# Side-chain swaps in a minibinder against an SMI1/KNR4 family protein

The target is a bacterial SMI1/KNR4 family protein.

Target sequence: MWKKFIKDISSDYIFKNPANISDLEQLESIFKIKLPTELKTFLNETDGVYGEYGCPLIWSSNQIQQENINIRSHKELNDFCMTFESLFFFSDAGNGDLFAYAVTKNGTIEKGDIYVWNHENDSRTWVAPSLQKFIEWWNQGKITI

Starting binder: MTKEELEAIAEELNASGKAKAYVEYDEREKNWELVVYYIHPYTGYPKKSIWSADFGEIDYSYILR

A model of the two together, with the target as the first chain:
């Protein structure tokens, strides 16, 4: 269970009610994707997880929708970076960098691996083999960005 | 993308005179990455960009301008 896993890491995280099925369906419809299984099961347990001072560990379904829309429609960023259609963002590092799944040109997320988008130089590099390992390694300080 | 596709990109970038590029294996990912040093043509700042082979397309055309 995702909540137990995260509570074992830290008691300071704030959980939310499960995401509405309609919100998850809206994500899939708007971005023309199927949510990765781990992210979908996560959001079905808790619609985002936030730490002290509101810093997100994993965004809510609403924040996921809004942040991906915002970045994909941001004219100046799209002039300086590769297309954001290849990334589906779900959290931030607190410094402007964002964590994402990779999206193929067919609109599918075929790997559960986690990547970081570097806001300064548009680097798109691997950080974890799964959402579970991402959460574990991020909290252990093993993901350097 | 394959290692060979990344190497082709690196060769084009190196030949352009506008970047220094190479392909490197990342042991944690167990896959290849394209590493590019360039002067960003819009901002004028030196940049280092790294792109994983896991992305199906790398649009580097803005570096060549």
């Amino acid at each position: 269970m995702w909540k137990k896993f995260i509570k074992d890491i830290s008691s300071d995280y704030i959980f939310k009610n499960p995401a509405n099925i309609s919100d998850l369906e809206q994500l899939e419809s708007i971005f023309k994707i199927k949510l990765p299984t781990e992210l979908k099961t996560f959001l079905n347990e808790t619609d985002g997880v936030y730490g002290e001072y509101g810093c997100p560990l994993i965004w809510s379904s609403n924040q996921i929708q809004q942040e991906n829309i915002n970045i994909r429609s941001h004219k100046e960023l799209n002039d300086f970076c590769m297309t954001f259609e290849s990334l589906f963002f779900f959290s931030d590092a607190g410094n402007g960098d964002l964590f994402a799944y990779a999206v193929t040109k067919n609109g599918t997320i075929e790997k559960g691996d986690i990547y970081v988008w570097n806001h300064e130089n548009d680097s798109r590099t691997w950080v974890a083999p799964s959402l579970q390992k991402f959460i574990e390694w991020w909290n252990q300080g093993k993901i350097t960005i | 993308m394959t290692k060979e596709e990344l190497e082709a990109i690196a060769e084009e970038l190196n030949a352009s005179g506008k970047a220094k590029a190479y392909v490197e294996y990342d042991e944690r990912e167990k896959n290849w990455e394209l590493v590019v040093y360039y002067i960003h043509p819009y901002t004028g700042y030196p940049k280092k960009s790294i792109w994983s082979a896991d992305f199906g397309e790398i649009d580097y055309s803005y570096i060549l301008r």

All structures and binding effects here come from computation rather than measurement.

## Design 1: Tyr42Phe

The starting binder is the template, the best design so far. How does predicted binding shift, if at all, with Tyr42Phe?

Prediction: It stays about level. Both rings rest against target Phe80 from a binder loop, so the tyrosine hydroxyl appears dispensable. The template keeps Tyr42.

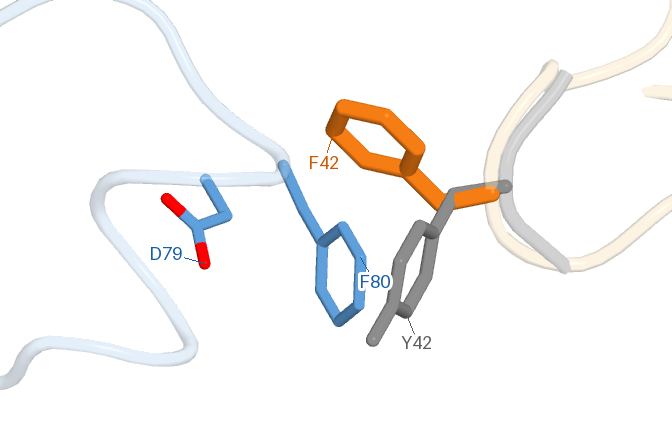
Tyr42Phe beside target Asp79 and Phe80, with the old side chain gray, the new one orange and target residues blue. The close-ups each come from a single predicted structure, whose polar contacts are dashed; the description keeps to bonds found in a majority of the models.

## Design 2: Arg28Met

Is the Arg28Met design expected to bind worse?

Prediction: No, about equally. The binder's loop arginine lies against target Trp126 and hydrogen-bonds to its backbone. Methionine gives up that bond but touches both Trp126 and target Trp137, plausibly an even trade. Arg28 stays.

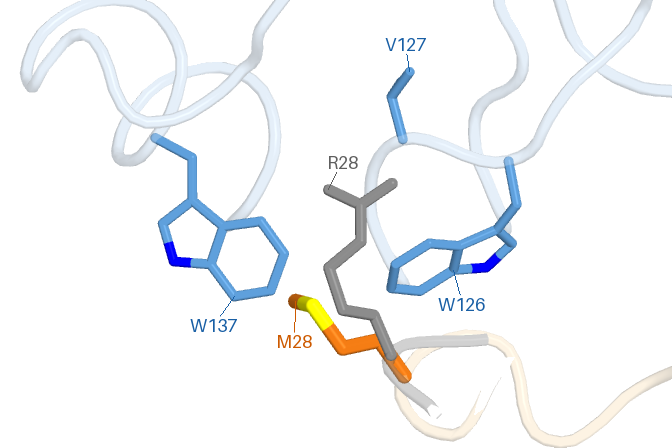
Arg28Met near target Trp126 and Trp137.

## Design 3: Arg28Lys, Glu29Lys, Phe55Lys

What is the computed binding outcome of these three swaps?

Prediction: A large reduction, with no reliable pose. In the template, Arg28 and Glu29 meet target Trp126, while Phe55 nestles among target Leu87, Ala102, Tyr115 and Arg124. A charged lysine probably suits that largely nonpolar patch poorly, though no swap is isolated. None is kept.

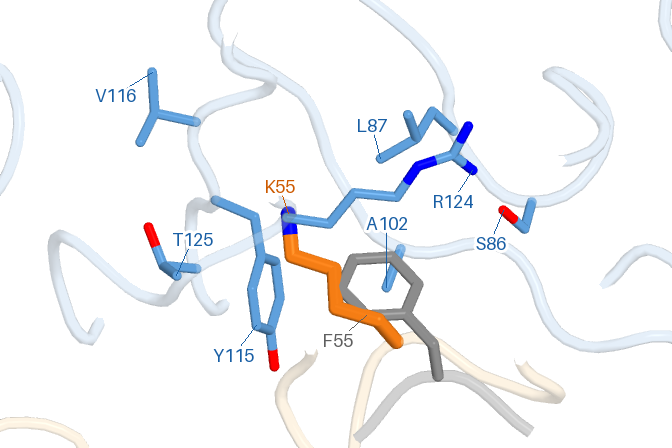
Phe55Lys, overlaid on the template's pose, near target Leu87, Ala102, Tyr115 and Arg124.

## Design 4: Lys48Arg, Asp54Glu, Asp59Met

How do these swaps alter the modelled interaction?

Prediction: It is greatly diminished, and the binder's placement becomes uncertain. Template Asp54 forms a salt bridge with target Lys111 and a hydrogen bond with Tyr115. Lys48 bonds to target Asn121 through its own backbone, and Asp59 grazes target Met82. Both charges at 48 and 54 survive, but that does not save the combination, which is dropped.

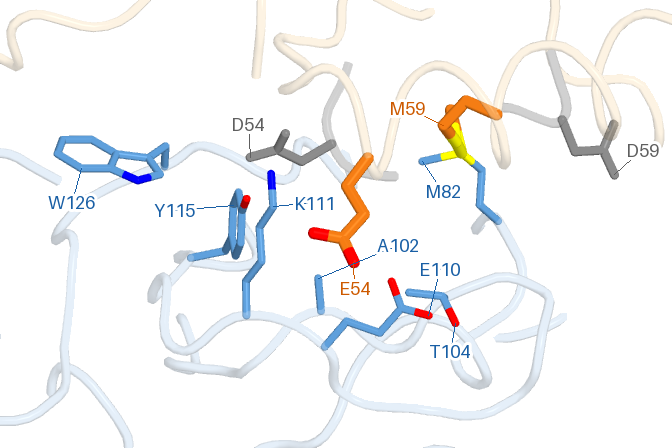
Asp54Glu and Asp59Met with target Met82, Lys111 and Tyr115.

## Design 5: Glu29Arg, Tyr38Arg, Ser49Phe

Is this design predicted to bind less well than the template?

Prediction: Yes, less well, and without a dependable pose. Template Glu29 leans on target Trp126, Tyr38 brushes target Asn121, and Ser49 hydrogen-bonds to the Asn121 backbone. Phenylalanine cannot supply that side-chain bond, though either arginine could also contribute. The template stands.

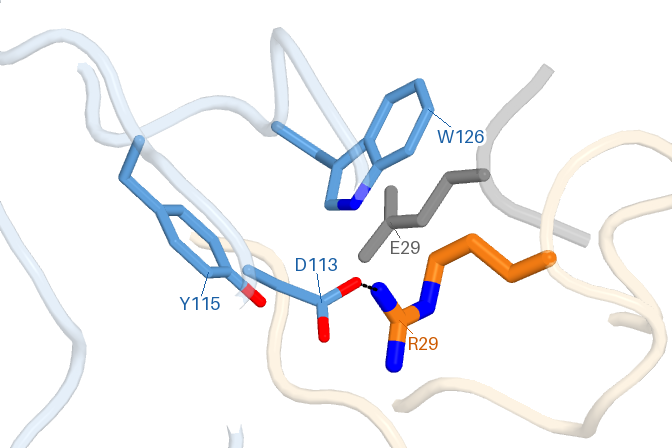
Glu29Arg near target Asp113, Tyr115 and Trp126.

## Design 6: Glu33Ala, Asp54Lys, Asp59Glu

Which way, if any, do these swaps shift predicted binding?

Prediction: Sharply downward, leaving no trustworthy pose. Lysine replaces the salt-bridge partner of target Lys111 with a like charge, a possible source of repulsion. Binder Glu33 only skims target Thr125 and Trp126, and Asp59 skims Met82, but their swaps cannot be cleared of blame. All are discarded.

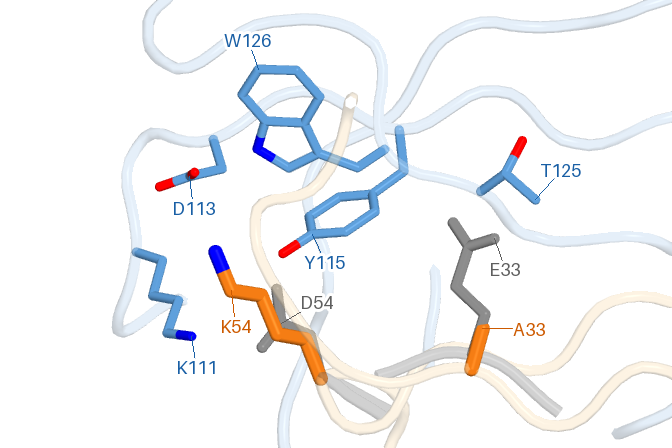
Asp54Lys and Glu33Ala, overlaid on the template's pose, with target Lys111, Tyr115, Thr125 and Trp126.

## Design 7: Lys47Arg

Is the Lys47Arg design expected to bind worse?

Prediction: No, better. On the binder's third strand, lysine hydrogen-bonds to the backbone of target Glu120. Arginine instead reaches the backbone of target Phe80 and lies against Asn121. Its longer reach and flat, hydrogen-donating tip may let it engage both target loops. This becomes the template.

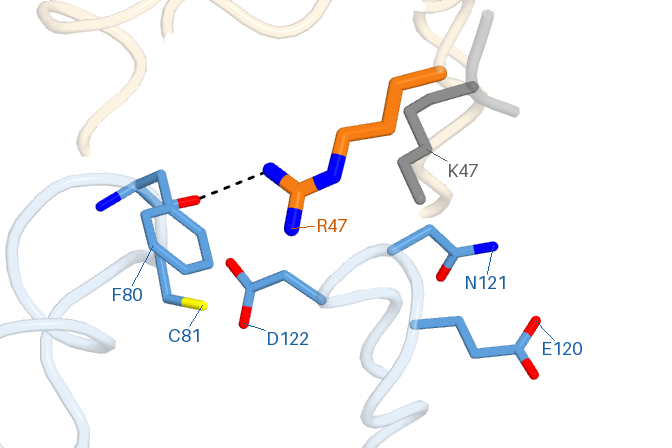
Lys47Arg among target Phe80, Glu120 and Asn121.

## Design 8: Lys48Met

What is the computed binding outcome of Lys48Met?

Prediction: A large reduction, with the pose in doubt. This third-strand residue bonds to target Asn121 through its backbone, which methionine shares, so the contacts do not explain the loss. Lys48 stays.

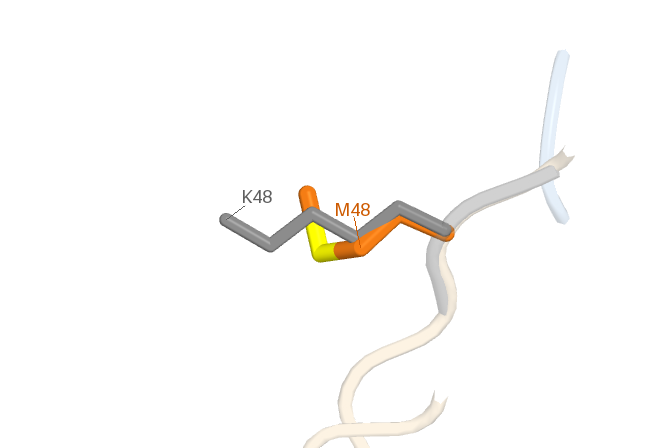
Lys48Met, overlaid on the template's pose, with no target residue close enough to draw.

## Design 9: Ser49Asn

How does Ser49Asn alter the modelled interaction?

Prediction: It is severely diminished, and no convincing pose emerges. Serine's hydroxyl bonds to the backbone of target Asn121. Asparagine is also polar, but its longer amide may not fit the geometry of that bond. The swap is dropped.

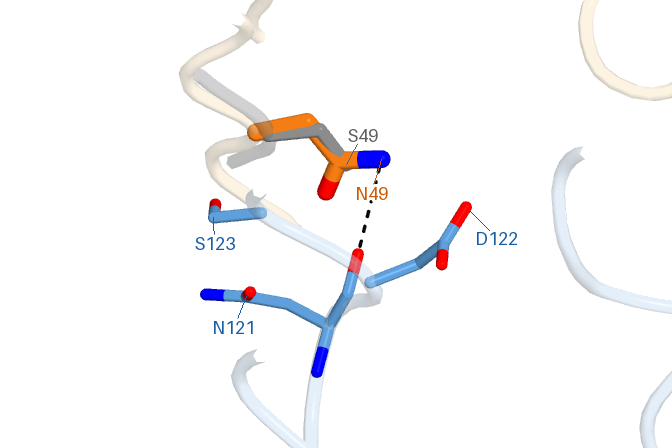
Ser49Asn beside target Asn121, Asp122 and Ser123.

## Design 10: Asp59Glu

Is the Asp59Glu design predicted to bind less well than the template?

Prediction: Yes, much less well, with no settled placement. The binder's loop aspartate scarcely meets target Met82, and glutamate keeps its charge, so the contacts offer no explanation. Asp59 stays. This swap may also account for the loss in Design 6, which weakens any conclusion about Asp54Lys there.

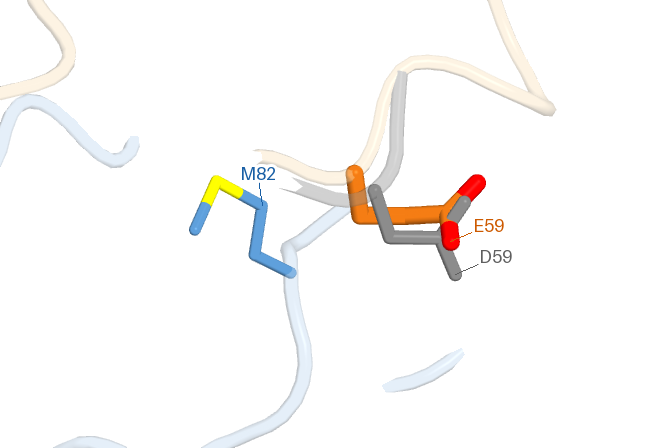
Asp59Glu, overlaid on the template's pose, near target Met82.

## Design 11: Ser52Lys

How does predicted binding shift, if at all, with Ser52Lys?

Prediction: It falls steeply, and the pose is unreliable. Binder Ser52 pairs backbone to backbone with target Arg124, joining a strand from each protein. A long, positive side chain might crowd that pairing or repel the arginine. The template keeps serine.

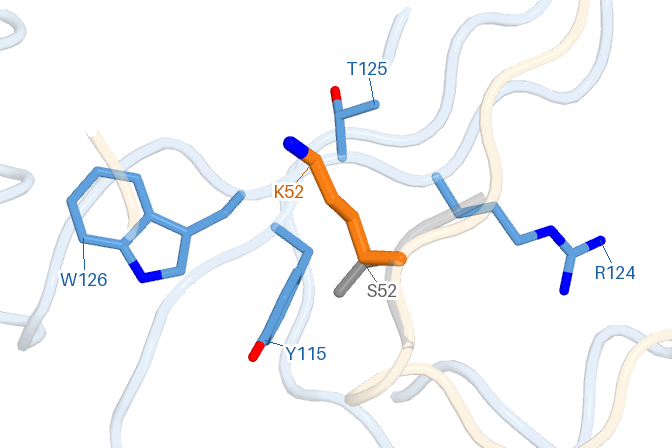
Ser52Lys, overlaid on the template's pose, near target Tyr115, Arg124 and Trp126.

## Design 12: Tyr38His, Ser49Tyr, Ile58Tyr

Is this design expected to bind worse?

Prediction: Yes, far worse, with no credible pose. In the template, Tyr38 grazes target Asn121, Ser49 bonds to its backbone, and Ile58 rests on target Met82. The new tyrosines may be too bulky, but their effects cannot be separated from the histidine's. Nothing carries forward.

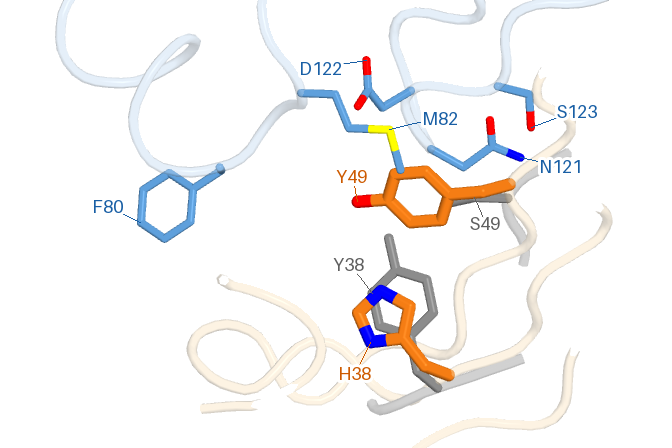
Ser49Tyr and Tyr38His with target Phe80, Asn121 and Asp122.

## Design 13: His40Ile, Phe55Gln, Tyr62Ile

What is the computed binding outcome of these swaps?

Prediction: A large reduction, and an uncertain pose. Template His40 and Tyr62 both press against target Phe80, while Phe55 covers the patch around target Leu87 and Ala102. Losing all these rings plausibly removes too much packing, though their individual shares are unknown. The template is unchanged.

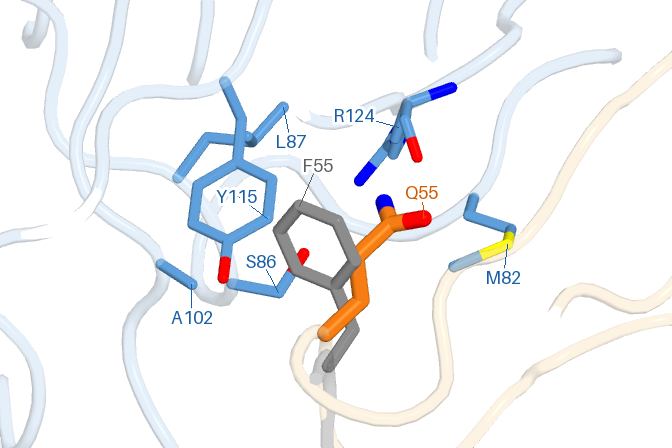
Phe55Gln, overlaid on the template's pose, near target Leu87, Ala102, Tyr115 and Arg124.

## Design 14: Glu29Gln, Ser49Ala, Tyr62Ala

How do these swaps alter the modelled interaction?

Prediction: It is much diminished, with no dependable placement. The binder loses a charge beside target Trp126, the hydroxyl that bonds to Asn121, and a ring against Phe80 and Cys81. Any of these losses could matter, and none of the swaps is kept.

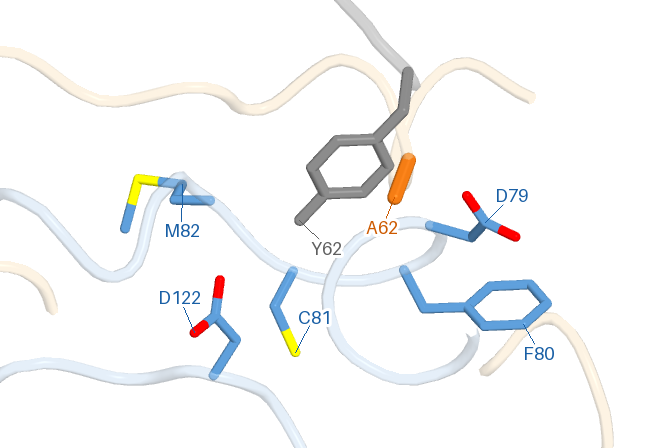
Tyr62Ala near target Phe80, Cys81 and Met82.

## Design 15: Tyr42Arg, Trp51Asp, Asp54Lys

Is this design predicted to bind less well than the template?

Prediction: Yes, far less well, and its pose is doubtful. Template Trp51 packs against target Met82, Ser123 and Arg124 and hydrogen-bonds to the Asp122 backbone, roles a small acid is unlikely to fill. The other swaps put positive charges beside target Phe80 and Lys111, so the cause is unresolved. All are dropped.

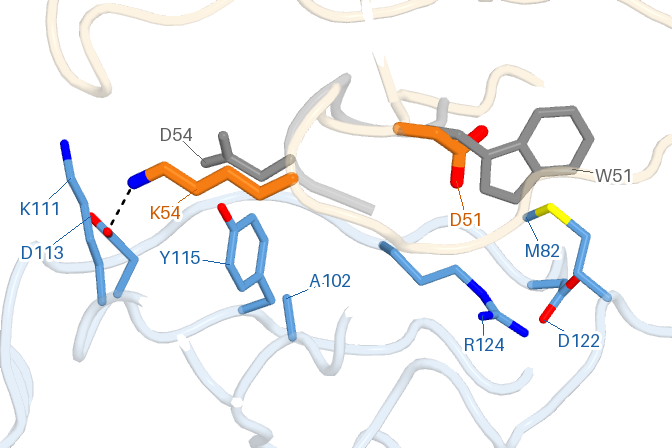
Asp54Lys and Trp51Asp with target Met82, Lys111, Asp122 and Arg124.

## Design 16: Asp59His

Which way, if any, does Asp59His shift predicted binding?

Prediction: Far downward, without a reliable pose. As with glutamate, the faint contact with target Met82 cannot explain this. Aspartate may instead help shape the binder's own loop, and it stays.

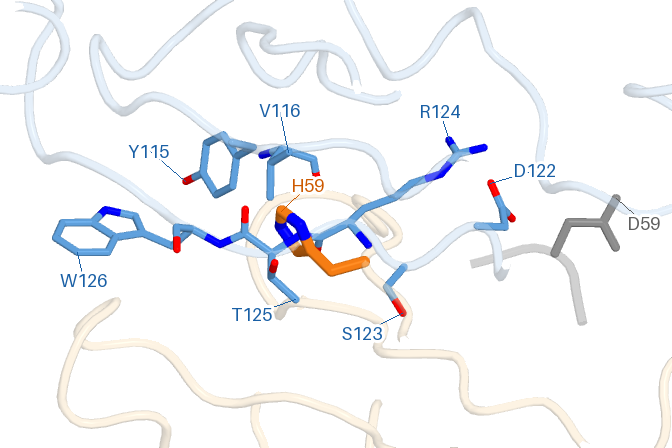
Asp59His, overlaid on the template's pose, with target Tyr115, Asp122, Arg124 and Trp126.

## Design 17: Tyr42Val, Asp54Phe, Phe55Leu

Is this design expected to bind worse?

Prediction: No, far better. Val42 retains tyrosine's contacts with target Asp79 and Phe80. Phe54 gives up the salt bridge and hydrogen bond but packs against target Ala102 and Thr104 as well as Lys111 and Tyr115. Leu55 keeps only target Ser86 and Arg124 from the old ring's neighbors.

Elsewhere, binder Glu29 now touches and hydrogen-bonds to target Tyr115, and binder His40 bonds to the backbone of target Phe80. Moving the ring from 55 to 54 may cover this surface better, but the gain belongs to the swaps together. They form the new template.

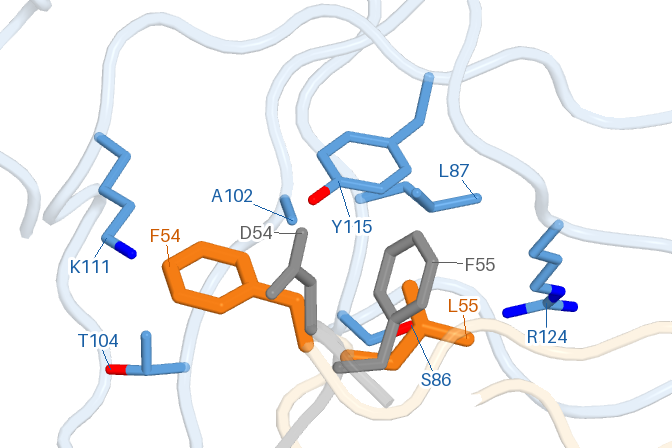
Phe55Leu and Asp54Phe among target Ser86, Ala102, Thr104, Lys111, Tyr115 and Arg124.

## Design 18: Ser49Thr

What is the computed binding outcome of Ser49Thr?

Prediction: An improvement. Threonine preserves the hydrogen bond to the backbone of target Asn121 and adds packing against Asp122. Around target Phe80, binder Pro41 gains contact, Thr43 loses it, and His40 loses its hydrogen bond. A hydroxyl held close to the backbone seems to be what suits position 49, since every design lacking it fares worse, although only asparagine is tested alone among those. Thr49 is kept.

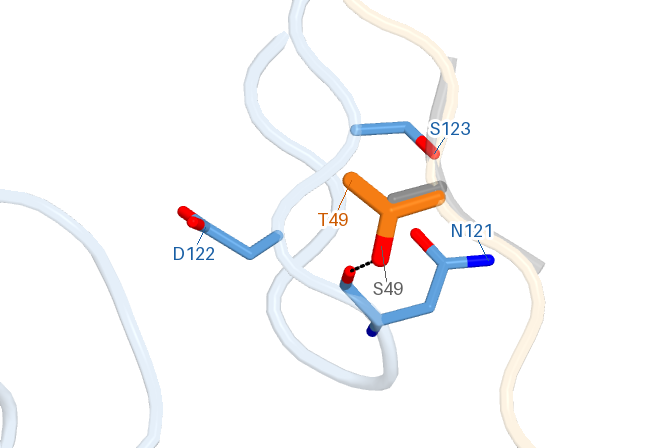
Ser49Thr beside target Asn121, Asp122 and Ser123.

## What this target wants from a binder

The best design carries Tyr42Val, Lys47Arg, Ser49Thr, Asp54Phe and Phe55Leu. It is predicted to bind far better than the starting binder, with a confidently modelled interface.

Final binder: MTKEELEAIAEELNASGKAKAYVEYDEREKNWELVVYYIHPVTGYPRKTIWSAFLGEIDYSYILR

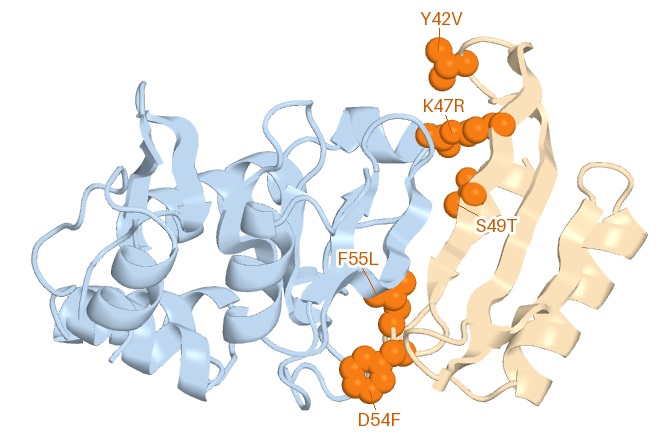
The final complex, with the target pale blue, the binder pale orange and side chains that differ from the start as orange spheres.

The predictions favor a binder strand, residues 47 to 52, running along target Glu120 to Thr125, with Ile50 and Ser52 pairing with the backbone of target Arg124. On that strand they favor arginine at 47 to reach target Phe80 and a short hydroxyl side chain at 49, preferably threonine. The best design also retains the broad ring of Trp51 against target Met82 and Arg124.

Beside the strand, the predictions favor nonpolar packing: Phe54 against target Ala102, Thr104, Lys111 and Tyr115, adopted together with Leu55 and Val42. Binder His40, Pro41, Val42 and Tyr62 gather around target Phe80, while Arg28 and Glu29 cover target Trp126. Position 42 tolerates phenylalanine and position 28 methionine.

The predictions argue against methionine at 48, asparagine at 49, lysine at 52, and glutamate or histidine at 59, so Lys48, Ser52 and Asp59 are worth preserving even though their side chains seem to do little at the interface. Lysine at 54, lysine or glutamine at 55, and aromatic rings at 49 also look unfavorable, though that evidence comes only from combined swaps.